# Substitutions in a nanobody against a DUF6527 family protein

The target was a DUF6527 family protein from Gammaproteobacteria.

Target sequence: MSAFVAISPVLASASEGSVAFFCKGCDAPHIIHVGQGSGERWSFNGNYERPTFSPSVLVTWSPGRVCHSFIADGRIQYLDDSFHEIAGQTVDLARWAENWEAW

Starting nanobody, numbered sequentially along the chain: EVQLVESGGGLVQPGGSLRLSCAASGGTFDGSRMGWFRQAPGKEREFVAAIMWENGFAAYADSVKGRFTISADNSKNTAYLQMNSLKPEDTAVYYCAKKDIFRRRDWGQGTLVTVSS

Structure prediction before any mutation:
């Protein structure tokens, strides 16, 4: 069963070995694979309130359209190659439920 | 231009089930979310459920968790809402919606669900 379940104000669980945060730049969740398994894996500091993931997160929506960020201590730093308006900024991670449900 | 057409609403007794459909045409689906909202008479429209088109991950409003299931059939460009264990408070017009990574949103016309004895 594929479901997002909020596990903190800023994170949701996804499938086993994965968590998600809500990216306000993309107006969409980004899923991070942590722990053991196939494919790319990220380290996670285990702090669900103020997460740190390593290395950077790169999401590709289409050729030349990416969202690239670092997530540390509950904040997200968007790199300049991100396609959206908040590229280059560092902001607090968005609250999950509020942003998932707002349309 | 994106068009969303809901179907499947109707009258059902408490404890019953209905399945709503939302057929989508036009636009792109990569990165999109498909969702269901509802509006009861005299109330504001409220979120019910949404699903990420690309990977099928979904989340629900607390009031419907365990009773409703959203799904998508990418081959038919259609999202579904399976509603089980219906209660009188589920009575509302249900709207399908789509939202993409550019914050563009589209709404269907709505389909009425009435849960009554």

All structures and outcomes here are computed predictions, with no experimental check.

## 1. Position 103

Changing arginine 103 to lysine, in the binder's CDR3, strengthened the modelled interaction. Arginine had packed against target Asp27 and hydrogen-bonded to the backbone of target Lys24. Lysine kept both contacts and also bonded to the neighbouring Gly25 backbone, suggesting that its compact charged tip suited this loop better. This mutant became the working design.

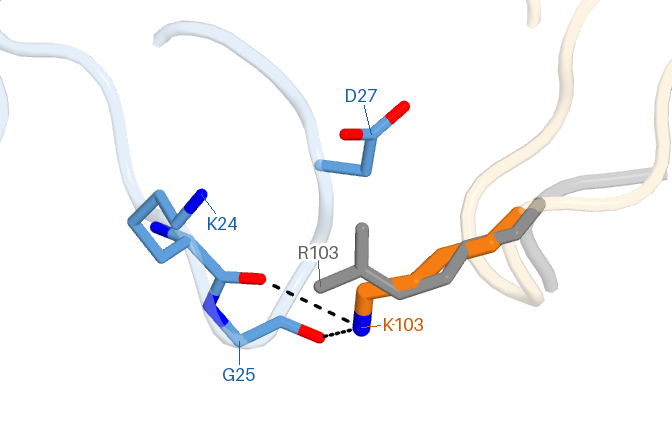
Arginine 103 to lysine near Lys24, Gly25 and Asp27, with the old side chain gray, the new one orange and target residues blue. The close-ups each come from a single predicted structure, whose polar contacts are dashed; the text goes by what most predictions agree on, which may be fewer bonds.

## 2. Position 56

With glycine 56 to proline in CDR2, the modelled interaction became much weaker. Glycine had only grazed target Ser2, and the mutant had no reliable pose. Proline restricts the backbone and may have distorted the loop.

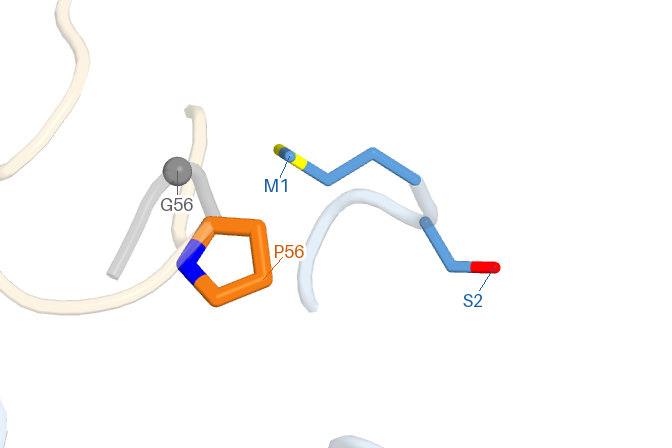
Glycine 56 to proline beside target Met1 and Ser2.

## 3. Position 99

Substituting lysine 99 to valine in CDR3 greatly weakened the modelled interaction. Lysine had lain against target Trp103 and formed a salt bridge with target Asp27. Short, uncharged valine could not supply that bridge, which may explain why no dependable pose emerged.

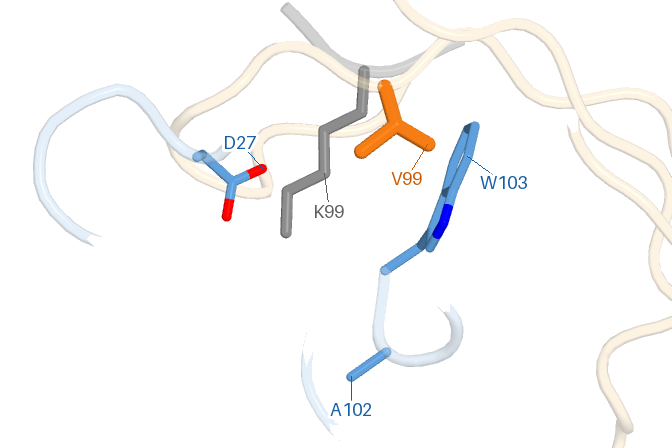
Lysine 99 to valine, overlaid on the earlier pose, with target Asp27 and Trp103.

## 4. Position 33

Arginine 33 to glutamine, in CDR1, left the modelled interaction far weaker. Glutamine still touched target Trp100 and Trp103 and bonded to the target's Asp27 backbone, but it lacked arginine's salt bridge to Asp27 and its packing on Phe22. Binder Arg105 picked up a bridge to Asp27, apparently a poor replacement. The site seemed to need both length and positive charge.

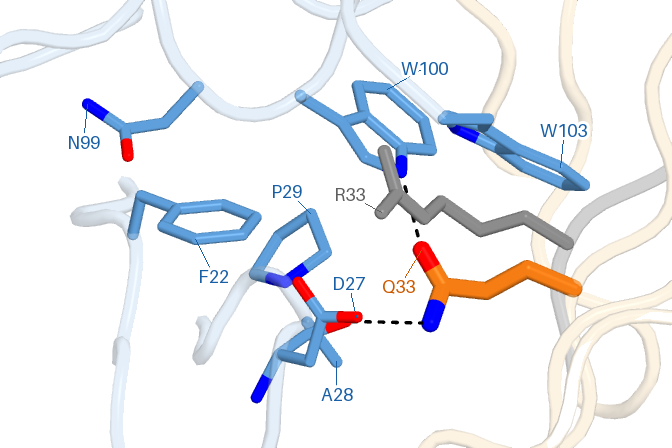
Arginine 33 to glutamine among target Phe22, Asp27, Trp100 and Trp103.

## 5. Position 57

The modelled interaction weakened sharply with phenylalanine 57 to asparagine in CDR2. The ring had covered target Ser2, Ala3, Phe4, Ala14, Ser15 and Ile31, whereas asparagine reached only Phe4. A small polar side chain probably left this largely nonpolar patch exposed.

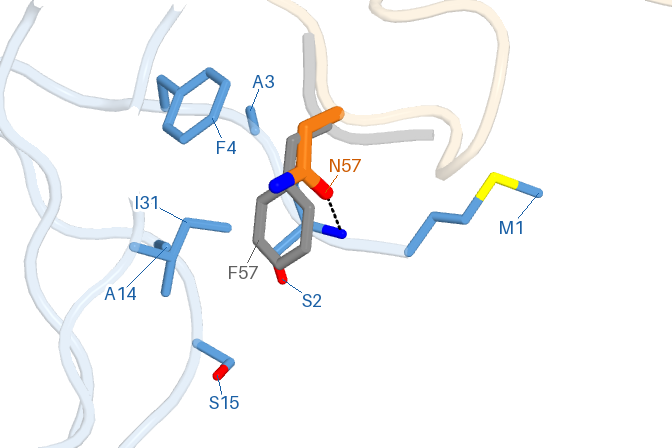
Phenylalanine 57 to asparagine with target Ser2, Phe4, Ala14, Ser15 and Ile31.

## 6. Position 35

Glycine 35 to tyrosine, in CDR1, made the modelled interaction much weaker. Glycine had been in slight contact with target Trp103, and the mutant could not be placed with confidence. The new ring may have occupied space that the tryptophan needed.

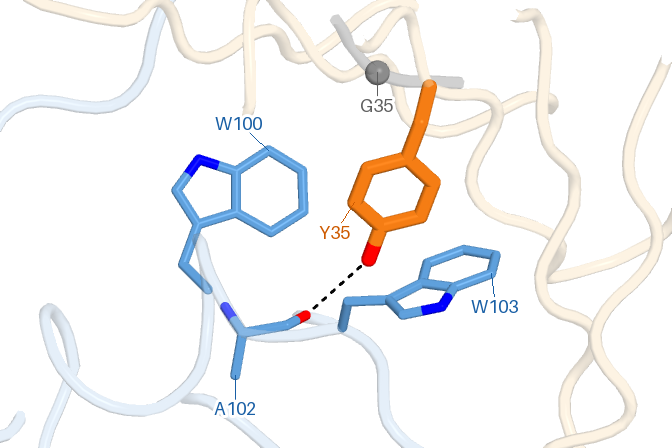
Glycine 35 to tyrosine near target Trp100, Ala102 and Trp103.

## 7. Position 31

Glycine 31 to asparagine, also in CDR1, gave a stronger modelled interaction. Glycine had merely brushed target Ala28 and Trp61, while asparagine packed against Trp61, probably filling unused space beside the ring. The working design now carried Asn31 and Lys103.

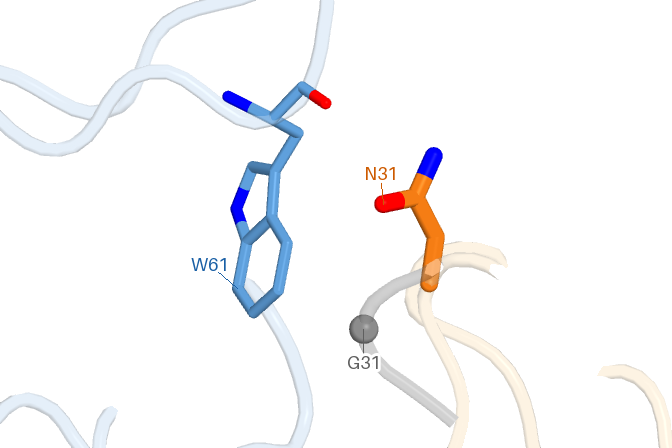
Glycine 31 to asparagine beside target Trp61.

## 8. Positions 52, 55 and 57

This mutant combined methionine 52 to phenylalanine, asparagine 55 to tyrosine and phenylalanine 57 to tyrosine, all in CDR2. The modelled interaction was essentially unchanged. Binder Phe52 gave up target Phe4 but reached Ala28 and Trp61. Binder Tyr55 packed on target Pro29 and Ile31 and bonded to the Pro29 backbone, while binder Tyr57 added a hydrogen bond to target Ser15. Binder Arg33 traded its backbone bond to target Asp27 for one to Asn99. Gains and losses may have cancelled, and the working design stayed as it was.

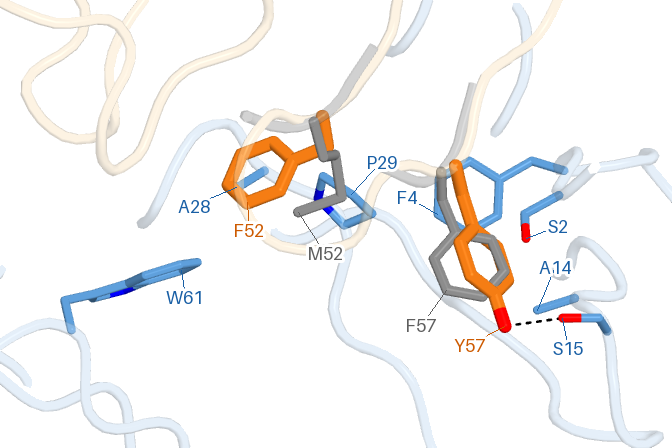
Phenylalanine 57 to tyrosine and methionine 52 to phenylalanine with target Phe4, Ser15, Pro29 and Trp61.

## 9. Position 55

On its own, asparagine 55 to tyrosine weakened the modelled interaction considerably. Asparagine had scarcely reached target Ile31, and the tyrosine mutant gave no trustworthy pose. The contacts did not explain this, but comparison with mutant 8 suggested that Tyr55 depended on its neighbours.

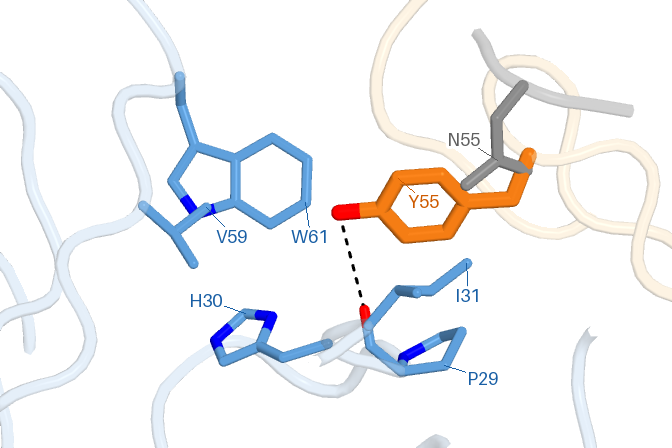
Asparagine 55 to tyrosine near target Pro29, Ile31 and Trp61.

## 10. Positions 33, 51 and 97

Arginine 33 to leucine, isoleucine 51 to valine and alanine 97 to phenylalanine together produced a far weaker modelled interaction. No reliable pose remained. Leucine removed the salt bridge to target Asp27, and phenylalanine may have crowded target Trp103, where alanine had packed. Binder Ile51 had only skimmed target Trp100. No single substitution could be blamed.

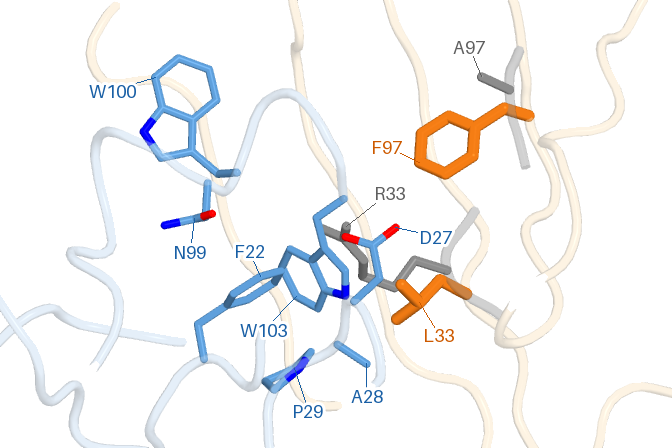
Arginine 33 to leucine and alanine 97 to phenylalanine with target Asp27, Trp100 and Trp103.

## 11. Positions 35, 57 and 100

Under glycine 35 to aspartate, phenylalanine 57 to leucine and aspartate 100 to glutamine, the modelled interaction became much weaker. The mutant had no convincing pose. A new charge beside target Trp103 and the loss of the ring on target Phe4 and Ile31 were both plausible causes. Binder Asp100 had made only glancing contact with target Cys26 and Asp27.

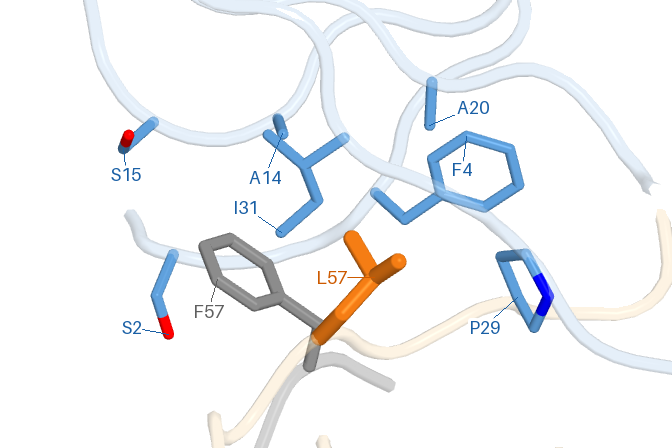
Phenylalanine 57 to leucine with target Phe4, Ala14, Ser15 and Ile31.

## 12. Position 52

Methionine 52 to phenylalanine, this time alone, weakened the modelled interaction. The ring kept target Pro29 and gained Ala28 and Trp61, but lost Phe4 and Trp100. Binder Phe57 shifted away from target Ser2 and Ser15, and binder Ala58 lost its backbone bond to Ser2. Flexible methionine seemed to fit this version of CDR2 better than a rigid ring.

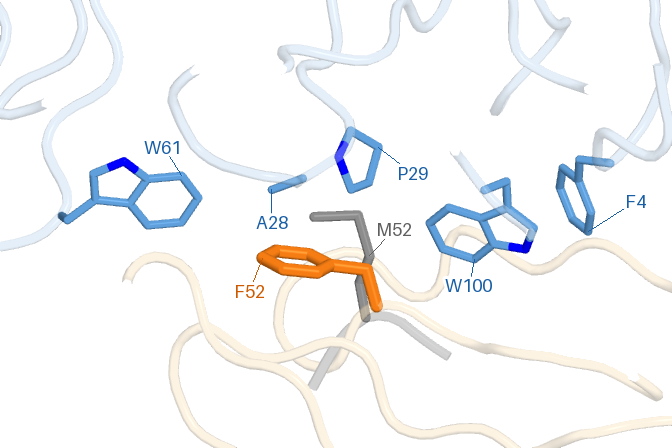
Methionine 52 to phenylalanine among target Phe4, Ala28, Pro29, Trp61 and Trp100.

## 13. Positions 50, 58 and 102

Combining alanine 50 to tryptophan, alanine 58 to leucine and phenylalanine 102 to glutamate greatly weakened the modelled interaction. Binder Trp50 kept alanine's packing on target Trp100 and Trp103 and added a bond to the Trp100 backbone. However, the backbone pairing of binder position 58 with target Phe4 disappeared, and binder Glu102 did not maintain the ring's contacts with target Arg65 and Phe83. These scattered losses probably outweighed the new bond.

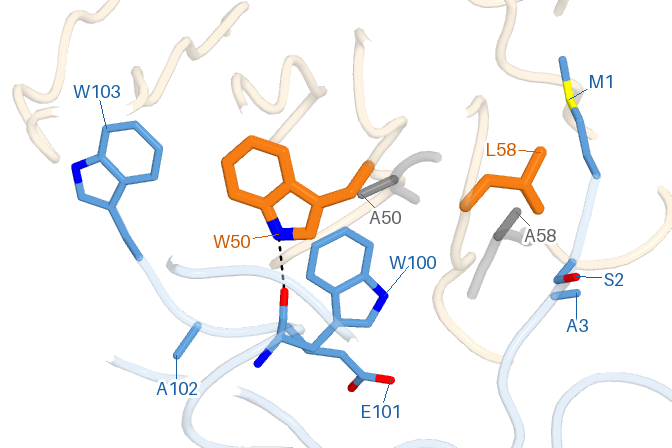
Alanine 58 to leucine and alanine 50 to tryptophan with target Ser2, Trp100 and Trp103.

## 14. Position 103

Lysine 103 to threonine made the modelled interaction far weaker. In the working design, lysine bonded to the backbones of target Lys24 and Gly25, packed on Asp27 and also formed a salt bridge with Glu85. Threonine, probably too short for these partners, yielded no dependable pose.

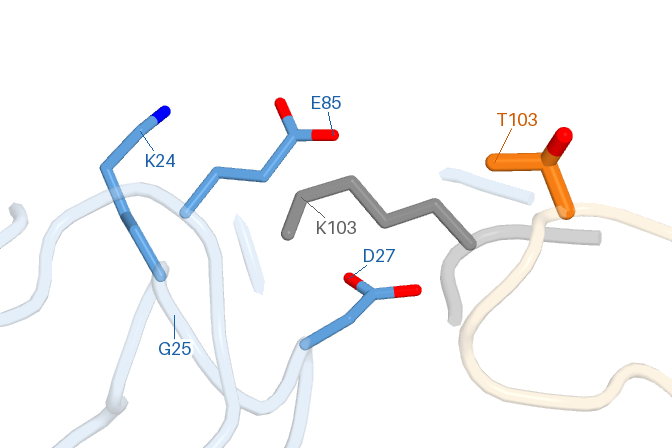
Lysine 103 to threonine with target Lys24, Gly25, Asp27 and Glu85.

## 15. Position 103

The modelled interaction also weakened steeply with lysine 103 to alanine. A methyl group offered neither charge nor a hydrogen-bond donor to the target's Lys24 and Gly25 loop, and the pose became uncertain.

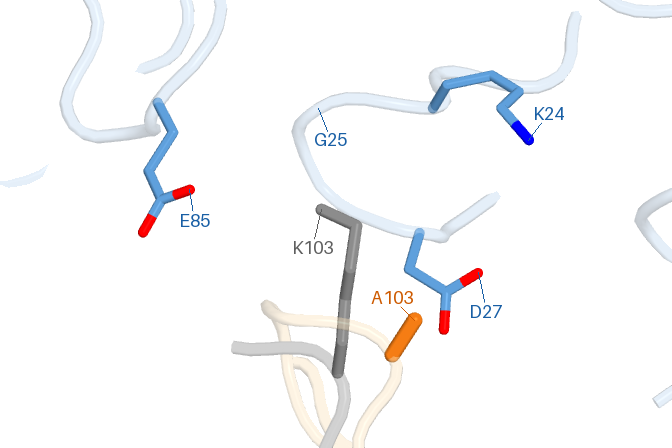
Lysine 103 to alanine with target Lys24, Gly25, Asp27 and Glu85.

## 16. Position 103

Lysine 103 to serine resulted in a much weaker modelled interaction. Again there was no reliable pose, so a short polar group seemed no substitute. Only arginine and lysine had held this site, pointing to a need for reach and positive charge.

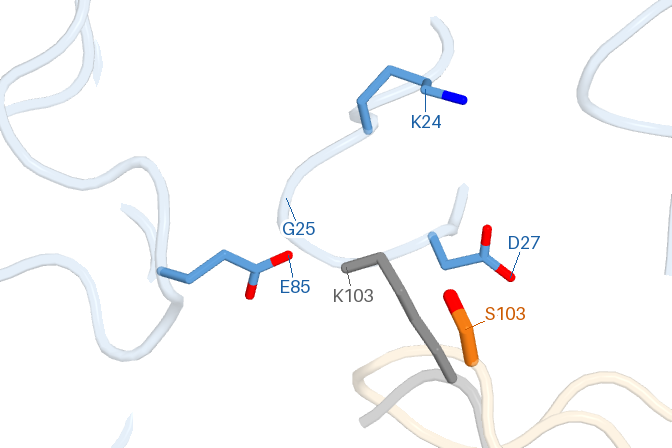
Lysine 103 to serine, overlaid on the earlier pose, with target Lys24, Gly25, Asp27 and Glu85.

## 17. Position 35

With glycine 35 to asparagine, the modelled interaction was far weaker. As with tyrosine, and with aspartate in combination, the binder could not be confidently placed. Even a modest side chain seemed to crowd target Trp103.

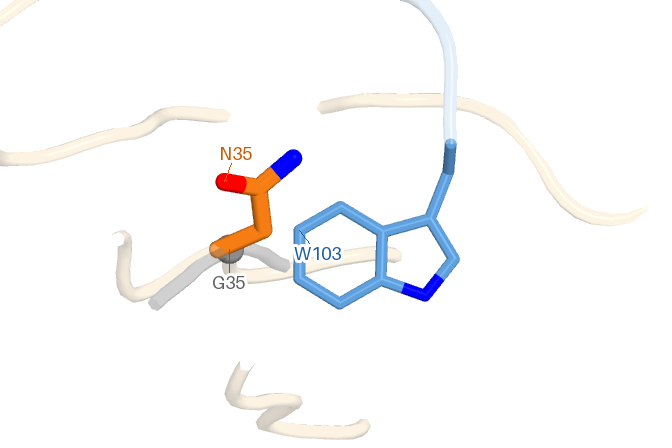
Glycine 35 to asparagine beside target Trp103.

## 18. Positions 57, 59 and 98

Phenylalanine 57 to isoleucine, alanine 59 to phenylalanine and lysine 98 to tryptophan jointly made the modelled interaction much weaker. Binder Ile57 retained only target Phe4 and Ile31. Binder Phe59 extended beyond target Trp100 to Phe4, Ala12 and Trp96, while position 98 still only grazed target Trp103. Binder Arg33 and Ala58 lost their bonds to the backbones of target Trp100 and Ser2, respectively, so the extra packing may have displaced established contacts.

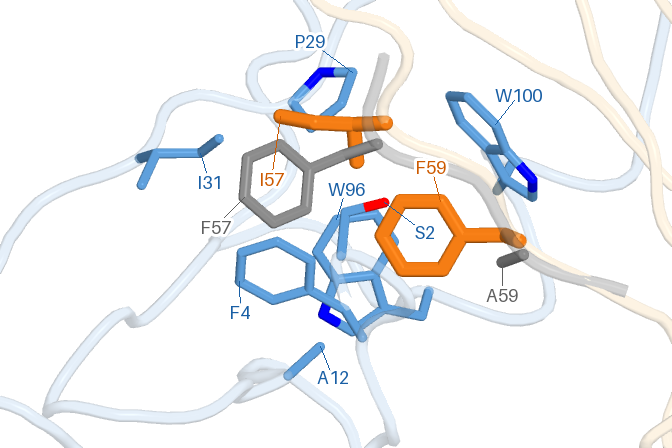
Phenylalanine 57 to isoleucine and alanine 59 to phenylalanine with target Phe4, Ile31, Trp96 and Trp100.

## 19. Positions 54, 55 and 57

Glutamate 54 to aspartate, asparagine 55 to tyrosine and phenylalanine 57 to tyrosine together strengthened the modelled interaction. Binder Asp54 lightly touched target Trp61, where glutamate had made no lasting contact. As in mutant 8, Tyr55 packed on target Pro29 and Ile31 and bonded to the Pro29 backbone, and Tyr57 bonded to target Ser15. Binder Met52 moved from target Phe4 toward Ala28 and Trp61, and binder Arg33 gained the target's Asn99 backbone while keeping Asp27. The gain belonged to the combination, which became the working design.

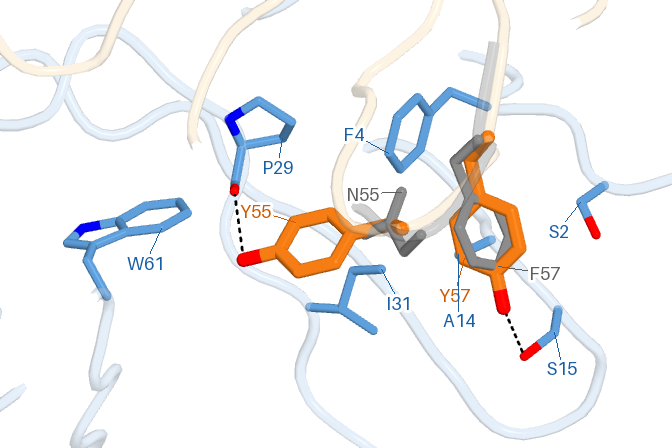
Phenylalanine 57 to tyrosine and asparagine 55 to tyrosine with target Phe4, Ser15, Pro29 and Ile31.

## What the predictions favored

Mutant 19 was the best design overall, carrying Asn31, Asp54, Tyr55, Tyr57 and Lys103. Its predicted interface was confident, and its modelled interaction was far stronger than the starting nanobody's.

Final sequence: EVQLVESGGGLVQPGGSLRLSCAASGGTFDNSRMGWFRQAPGKEREFVAAIMWDYGYAAYADSVKGRFTISADNSKNTAYLQMNSLKPEDTAVYYCAKKDIFKRRDWGQGTLVTVSS

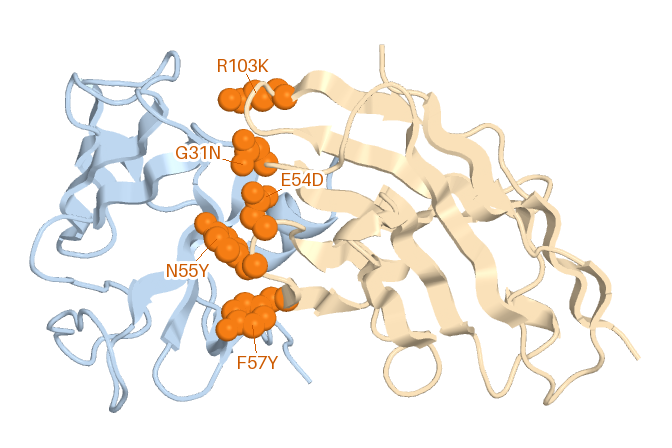
The final complex, with the target pale blue, the binder pale orange and side chains that differ from the start as orange spheres.

The predictions favored long, positively charged side chains around target Asp27: binder Arg33 and Lys99 for salt bridges, and Lys103 for the nearby Lys24 and Gly25 backbone. Target Trp100 and Trp103 rested against binder Phe37, Phe47 and alanines 50, 59 and 97, with Gly35 apparently leaving necessary room.

In CDR2, the models preferred an aromatic ring at 57 over target Phe4 and Ile31, flexible methionine at 52, and intact backbone pairing of Ala58 with target Ser2 and Phe4. Tyrosine at 55 was tolerated only in mutants that also carried Tyr57 and another substitution. Binder Asn31 and Ile101 covered target Trp61, and binder Phe102 lay against target Arg65 and Phe83.

The changes to avoid, by these predictions, were short or neutral replacements at binder positions 33, 99 and 103, added bulk at 35, proline at 56 and loss of the ring at 57.